# Stepwise Substitutions in a Minibinder Against a Carboxymuconolactone Decarboxylase Family Protein

The target was a carboxymuconolactone decarboxylase family protein from *Streptomyces termitum*. Every structure and every effect on binding described here was computed, not measured in the laboratory.

Target sequence: MRPHSTDPSDPSDPSDLSVRTADAVARLKERAPQVLDAFLALAGAFEATGLDPHSRETVILTVATRNQCRLCVDMHEAKLAALGPAPAPERLEALRAFTLRVLASSGAVDDAEVDALLAHGYTRRNALEVVLGIGAYTLSTFANRMVRAA

Starting binder, the first template: DDEIYEIIEELMKEYQSSDRIFQLFSILRALVRKFEDSDDEDEREDLEEQIFELLRDLRNIVGDDDEEAQELIELLFRMIRRLRRRYRRRR

Predicted structure:
């Protein structure tokens, strides 16, 4: 008999987040497996981009917060915390701002907004990779909210 | 029984940083649970095919450089084959 490390009454427990995430995935698999399959492919593609792990989690957290997916925010805050402190937090803030501008403008960002991102060492390829992250995590945050993932 | 789930959960914890890999192991856990809970031989056979296909995919995706994860996946193959034999005998 192996000990249980979860307390289901503690929503900030990392083991509880793993259970909550697994439950949400199981629900989506049952109800709409092609949606889950598409998300997993997009998530894999985003993980393979040139964006570093802190940058990837920043994009994801920005989307999850804006789309008000509590499970997604809790999960990705934990993932970001596990990465440790970012070496250049102002760079990540520029990325967050750019991500919000893409969302607010439906992709109609202007040259000055792209230039501001490039000034922090991101590339034009990275700017399009942000779009990939927005797509992947809008899909998952909307789907998780609709299946009532806690 | 419980050892299968503990191994899957260990792999899920190791791969928390990858939504793709983490969620694939989460699906594996759910499929094994459904397999154990099913009363329908045709459903169990379909779940079995999905389970082994997913294990093969996970073995490829994890990559050869994580030897510990590869050993745990091979252990899951063996344990799930043993589980399958138990349910075939039960009928």
């Amino acid at each position: 008999m192996r000990p249980h490390s979860t307390d289901p009454s503690d929503p900030s427990d990392p083991s509880d987040l793993s259970v909550r995430t697994a439950d949400a995935v199981a629900r989506l698999k049952e109800r709409a497996p092609q949606v889950l399959d598409a998300f997993l492919a997009l998530a894999g593609a985003f993980e393979a981009t040139g964006l570093d792990p802190h940058s990837r989690e920043t994009v994801i957290l920005t989307v999850a917060t804006r789309n008000q997916c509590r499970l997604c925010v809790d999960m990705h805050e934990a993932k970001l915390a596990a990465l440790g402190p970012a070496p250049a937090p102002e760079r990540l803030e520029a990325l967050r701002a750019f991500t919000l501008r893409v969302l607010a403008s439906s992709g109609a960002v202007d040259d000055a907004e792209v230039d501001a991102l490039l000034a922090h060492g991101y590339t034009r390829r990275n700017a399009l990779e942000v779009v990939l992250g927005i797509g992947a995590y809008t899909l998952s945050t909307f789907a998780n909210r609709m299946v009532r993932a806690a | 029984d419980d050892e299968i789930y503990e191994i899957i959960e260990e792999l899920m914890k190791e791969y928390q940083s990858s939504d793709r890999i983490f969620q694939l192991f989460s699906i594996l856990r759910a499929l094994v649970r459904k397999f154990e809970d099913s009363d329908d031989e045709d459903e169990r056979e379909d779940l079995e095919e999905q389970i082994f296909e997913l294990l093969r995919d996970l073995r490829n995706i994890v990559g050869d450089d994580d030897e510990e994860a590869q050993e745990l996946i091979e252990l899951l193959f063996r344990m799930i084959r043993r589980l399958r034999r138990r349910y075939r005998r039960r009928r």

## Step 1: L31Q

L31Q, in the binder's helix 2, gave a better predicted binder than the template and was carried forward. The contacts explain little of this. Leucine 31 had only grazed the target's K29, and glutamine did no more. One possible inference is that a polar side chain suits a place beside a charged lysine better than a greasy one does.

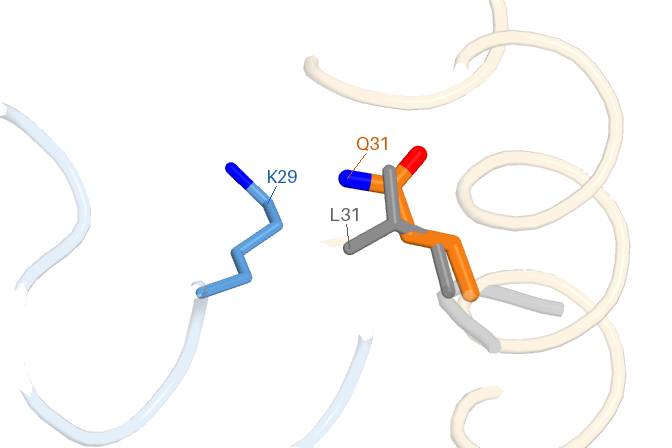
Close-up of L31Q, with the old side chain in gray, the new one in orange and the target's K29 in blue. These views use one predicted model apiece and draw its polar contacts as dashes; the text goes by what most predictions agree on, which may be fewer bonds.

## Step 2: S17Q

The substitution S17Q, in the loop before helix 2, outperformed the template in silico and joined it. Serine 17 had made only slight contact with the target's K79. Glutamine 17 rested against K79 and L83, and its side chain hydrogen-bonded to the backbone of K79. The binder's own backbone at this position also formed a hydrogen bond to K79. Glutamine's longer polar side chain probably helped, since it can reach further than serine's while still hydrogen bonding.

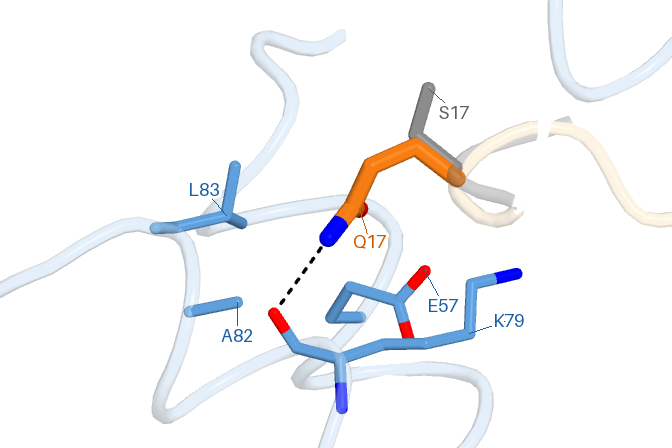
Close-up of S17Q beside the target's K79, A82 and L83.

## Step 3: Q16I + Q23I + S38A

Q16I (loop), Q23I (helix 2) and S38A (a loop beyond helix 2) were tried together, and the calculation neither favored nor disfavored them: predicted binding was about level with the template, which stayed as it was. The contacts agreed. Residue 16 still only brushed the target's K79, and residue 23 lay against V25 and L40 as either glutamine or isoleucine. Residue 38 had no lasting contact with the target before or after. Nonpolar side chains at 16 and 23 apparently found no new surface to cover here.

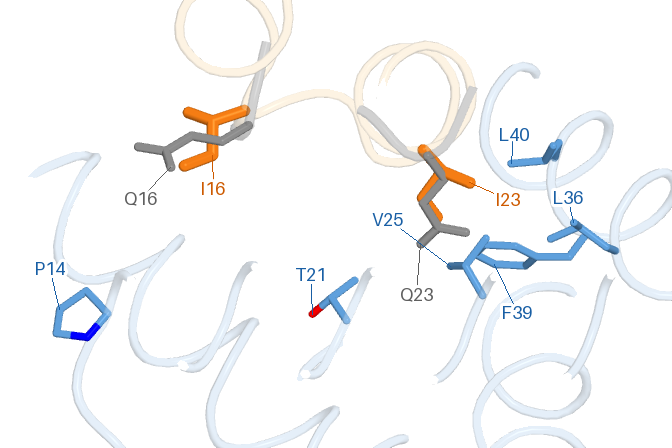
Close-up of Q16I and Q23I, with the target's V25 and L40 among the residues drawn.

## Step 4: M12Q + Q16I + D37E

M12Q in helix 1, Q16I in the loop and D37E in helix 2 were together predicted to boost binding, and all three entered the template. Methionine 12 had barely met the target's S18, whereas glutamine 12 hydrogen-bonded to it, a natural pairing of polar side chains. Isoleucine 16 now sat against A78 as well as K79. Residue 37 touched nothing on the target in either form.

Elsewhere, the binder's E9 gained a hydrogen bond to S15 and packing against S15 and S18. R20 lost its packing on L40 and G44, and Q23 lost V25. The gain belongs to the set, because no substitution was tested alone.

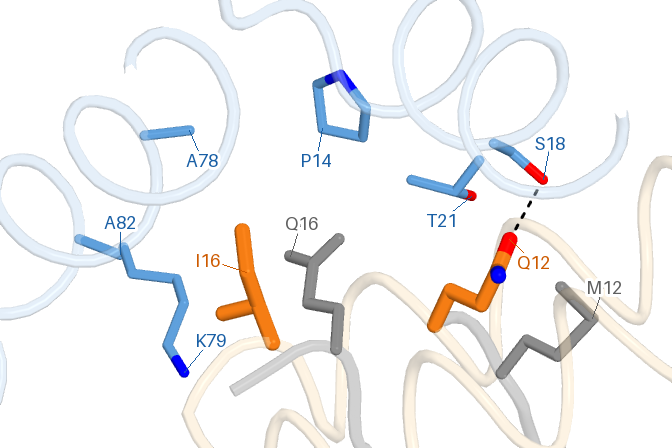
Close-up of M12Q and Q16I near the target's S18, A78 and K79.

## Step 5: D19N + S26F + I27T

This trio in helix 2, D19N, S26F and I27T, was strongly disfavored by the calculation, and the template was kept. In the template, D19 formed a salt bridge with the target's K79, hydrogen bonds to H76 and Y137, and a backbone hydrogen bond to E47. S26 hydrogen-bonded to T21 and rested on T21 and V25, while I27 covered V25 and L36.

With the substitutions, the model could no longer place these residues reliably, so no new contacts can be described. Asparagine has no charge with which to pair with K79, which may have contributed, but the three changes cannot be separated.

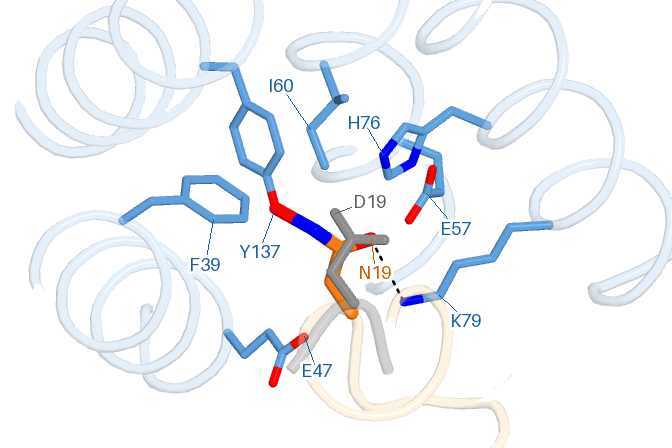
Close-up of D19N, with the target's E47, H76, K79 and Y137 among the residues drawn.

## Step 6: K13Q + R20V

K13Q in helix 1 and R20V in helix 2 were jointly computed to be favorable, and the template took up both. Lysine 13 had no lasting contact with the target, whereas glutamine 13 lay against P14. At position 20, the backbone hydrogen bond to the target's E47 survived the change, and valine added packing against A43. A compact nonpolar side chain plausibly suits that alanine better than a long charged one. The binder's R29 also came to rest on S18. How much each substitution contributed is unknown.

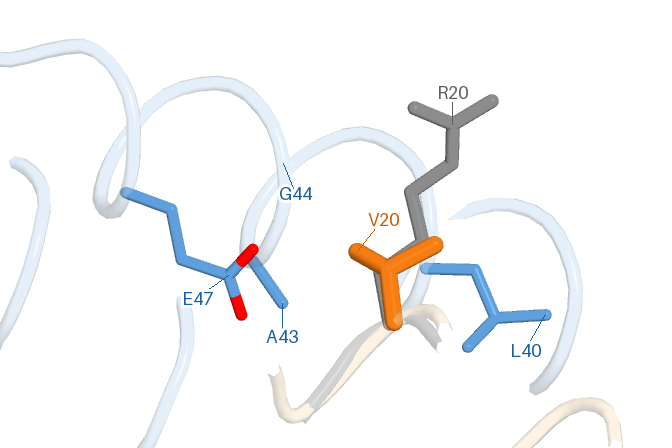
Close-up of R20V, with the target's A43 and E47 among the residues drawn.

## Step 7: I27Y

Tested alone in helix 2, I27Y was a far poorer predicted binder than the template, and isoleucine stayed. Isoleucine 27 had packed against the target's V25 and L36. Tyrosine kept V25 but exchanged L36 for K29. Nearby, the binder's S26 lost its hydrogen bond to T21, and A30 lost its packing on A26. The larger aromatic side chain was probably too bulky for this spot and disturbed its neighbors.

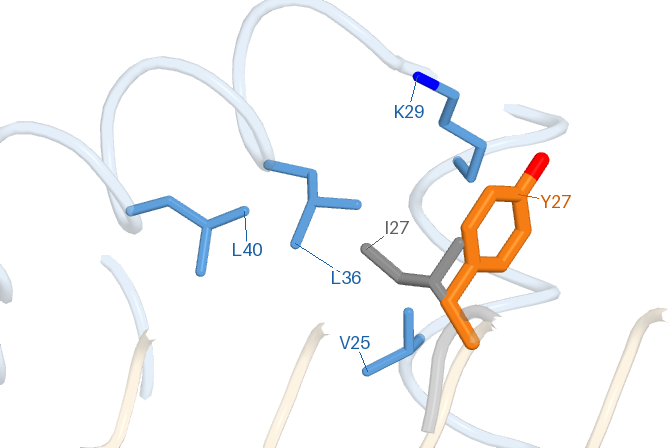
Close-up of I27Y against the target's V25, K29 and L36.

## Step 8: F22Y + L24T + D57K

F22Y and L24T, both in helix 2, and D57K in helix 3 together outperformed the template in silico and were carried forward. Residue 22 rested on the target's T21 and M75 as either phenylalanine or tyrosine, so the aromatic ring's role was preserved. Threonine 24 gave up a faint touch on L40, and lysine 57 picked one up.

Around them, I16 gained M75 and Q31 gained K29. In exchange, D19 lost its hydrogen bond to H76, Q23 its packing on L40, and R29 its packing on S18. These mixed changes do not show which substitution helped.

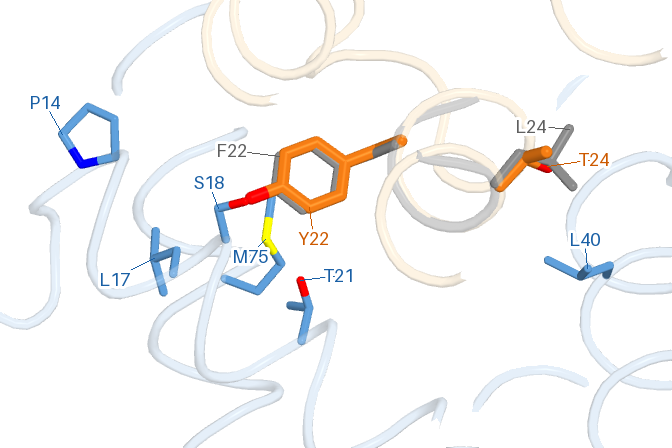
Close-up of F22Y and L24T, with the target's T21, L40 and M75 among the residues drawn.

## Step 9: D19E + S26T

D19E and S26T, both in helix 2, were predicted to diminish binding severely, and the template was retained. Glutamate 19 kept the salt bridge with the target's K79, the hydrogen bond to Y137 and the backbone hydrogen bond to E47, and it regained H76. It also pressed against F39 and A43. Threonine 26 still covered T21 and V25, and added A22, but lost the hydrogen bond to T21.

Farther off, E9 no longer packed on S15 and S18, nor Q13 on P14. Glutamate's extra length may have forced a charged side chain against nonpolar surface, though S26T could equally be at fault.

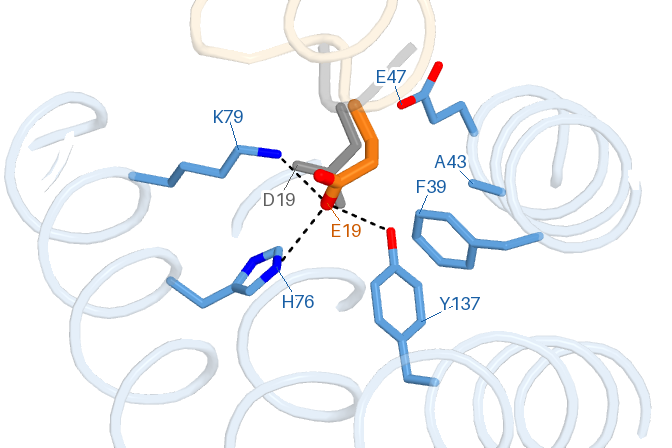
Close-up of D19E among the target's F39, A43, E47, H76, K79 and Y137.

## Step 10: Q31W

Q31W, a single substitution in helix 2, underperformed the template in silico and was not kept. Glutamine 31 had packed on the target's K29. Tryptophan did the same and reached A26 too. The binder's R29 also gained S18 and K34 gained packing on E30, yet A30 lost its contact with A26. More contact did not mean better predicted binding here, perhaps because the large aromatic side chain crowded the small residues around A26.

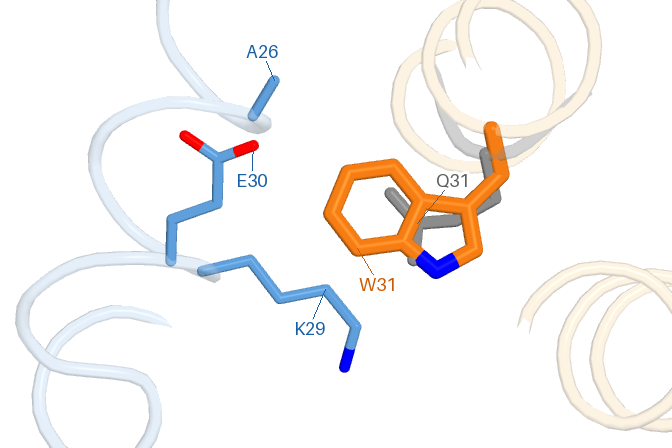
Close-up of Q31W beside the target's A26, K29 and E30.

## Step 11: Y22I + K34L

The helix 2 pair Y22I and K34L was computed to be highly unfavorable, leaving the template unchanged. Tyrosine 22 had rested on the target's T21 and M75, and lysine 34 had formed a salt bridge with E30. Neither replacement could be placed with confidence in the model. Leucine carries no charge to pair with E30, which offers a partial explanation, but the loss of the aromatic ring at 22 came at the same time.

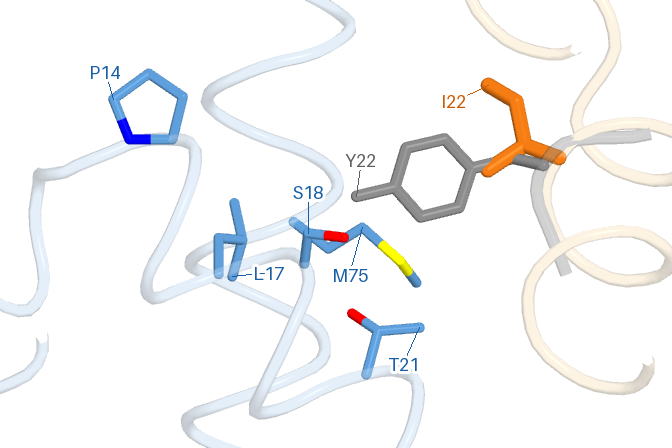
Close-up of Y22I, with the target's T21 and M75 among the residues drawn.

## Step 12: S18N + D19E + R29P

S18N in the loop, with D19E and R29P in helix 2, made a much poorer predicted binder, and none was adopted. Asparagine 18 only skimmed the target's E47, where serine had hydrogen-bonded to it. Glutamate 19 kept its polar contacts, regained H76 and again pressed on F39 and A43. Proline 29 still touched A22 but lost arginine's hydrogen bond to S18, which its nonpolar side chain could not replace.

The binder's Q23 gained L40 and I27 gained K29, while E9 and Q12 lost contacts with S18, and I16 lost A78. The large drop cannot be assigned to one change.

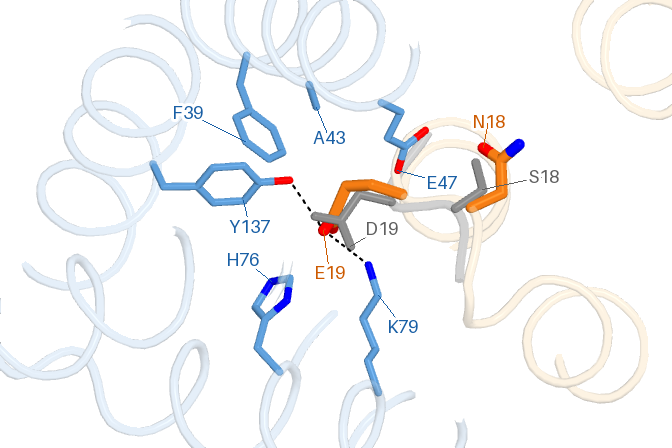
Close-up of S18N and D19E among the target's F39, A43, E47, H76, K79 and Y137.

## Step 13: Q31L

Q31L left predicted binding essentially unchanged, so glutamine stayed in the template. Leucine 31 reduced the packing on the target's K29 to a slight touch. That loss evidently cost little, which suggests that K29 needs no particular partner at this position in the later template.

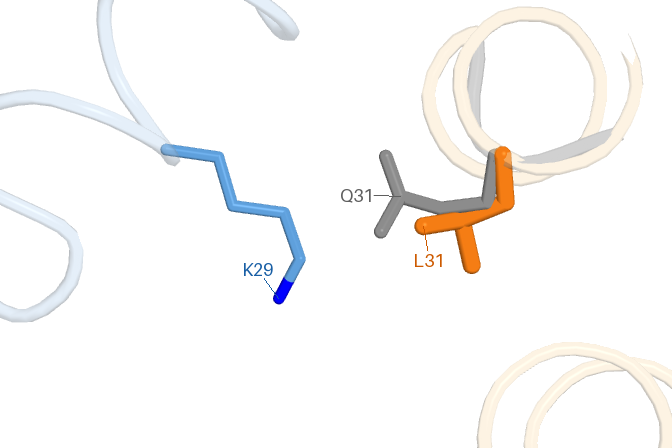
Close-up of Q31L beside the target's K29.

## Step 14: D19G + Q23N

With D19G and Q23N, both in helix 2, the calculation predicted a severe loss of binding, and the template stood. Aspartate 19 had held its salt bridge with the target's K79 and its hydrogen bond to Y137, while glutamine 23 had only brushed T21, V25 and L40. Afterwards neither residue had a dependable position in the model. Glycine has no side chain with which to pair with K79, a likely contributor, although Q23N was not tested apart from it.

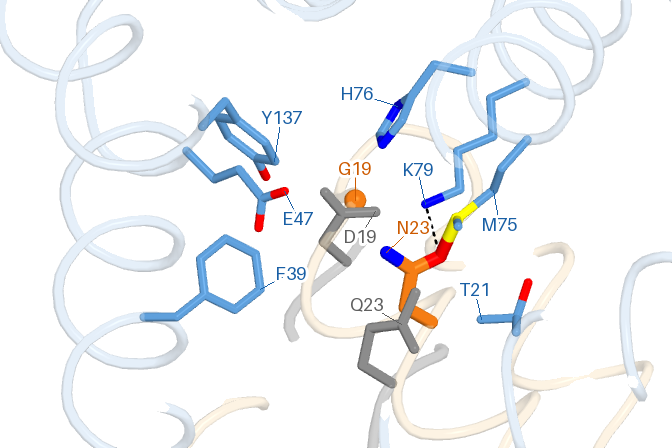
Close-up of D19G and Q23N, with the target's T21, E47, K79 and Y137 among the residues drawn.

## Step 15: Y22Q + I27M

Y22Q and I27M, both in helix 2, fell far below the template in predicted binding and were dropped. Glutamine 22 lost all lasting contact with the target, including T21 and M75. Methionine 27 kept V25 and L36 and added K29. I16 gained A82, Q23 gained L40 and S26 gained A22, but E9 lost its contacts with S15 and S18. The missing aromatic ring at 22 is the more visible loss, though the pair was tested only together.

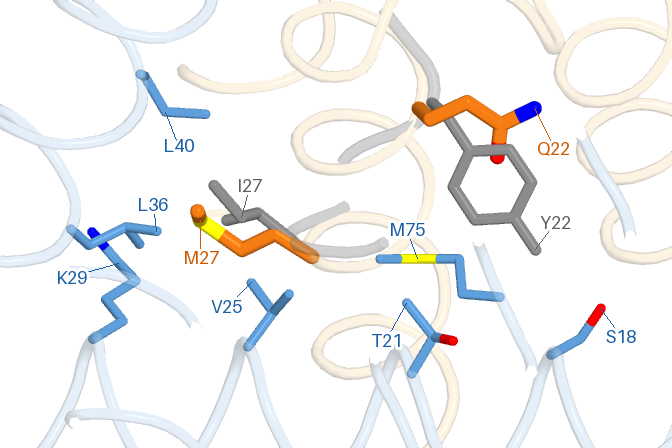
Close-up of Y22Q and I27M, with the target's T21, V25, L36 and M75 among the residues drawn.

## The best design and what this target wants

The best design was the template as it stood after step 8, computed to be a far better binder than the starting design.

Final binder: DDEIYEIIEELQQEYIQSDVIYQTFSILRAQVRKFEESDDEDEREDLEEQIFELLRKLRNIVGDDDEEAQELIELLFRMIRRLRRRYRRRR

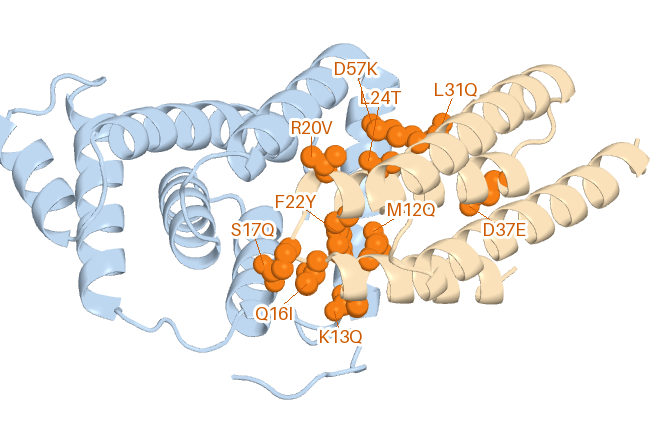
The whole final complex, with the target in pale blue, the binder in pale orange and the side chains that differ from the start as orange spheres.

The predictions favor a binder whose helix 2 and preceding loop carry most of the interface. At position 19, they favor aspartate, which pairs with the target's K79 and Y137. Asparagine, glutamate and glycine all appeared in strongly disfavored sets, though never alone. Position 27 wants isoleucine against V25 and L36. Tyrosine failed there by itself, while threonine and methionine failed in company.

Position 22 appears to want an aromatic ring over T21 and M75, since isoleucine and glutamine both came with large predicted losses. Serine at 26 and lysine at 34 are best left alone, as every set that changed them did badly.

At the edges, glutamine at 17 is well supported for reaching K79 and L83. Glutamine at 12 and 13, isoleucine at 16 and valine at 20 arrived in favorable sets, so their separate worth is less certain. Position 31 accepts glutamine or leucine, but not tryptophan. Above all, the predictions advise against bulky aromatics at 27 and 31, and against trading aspartate 19 even for its close relatives.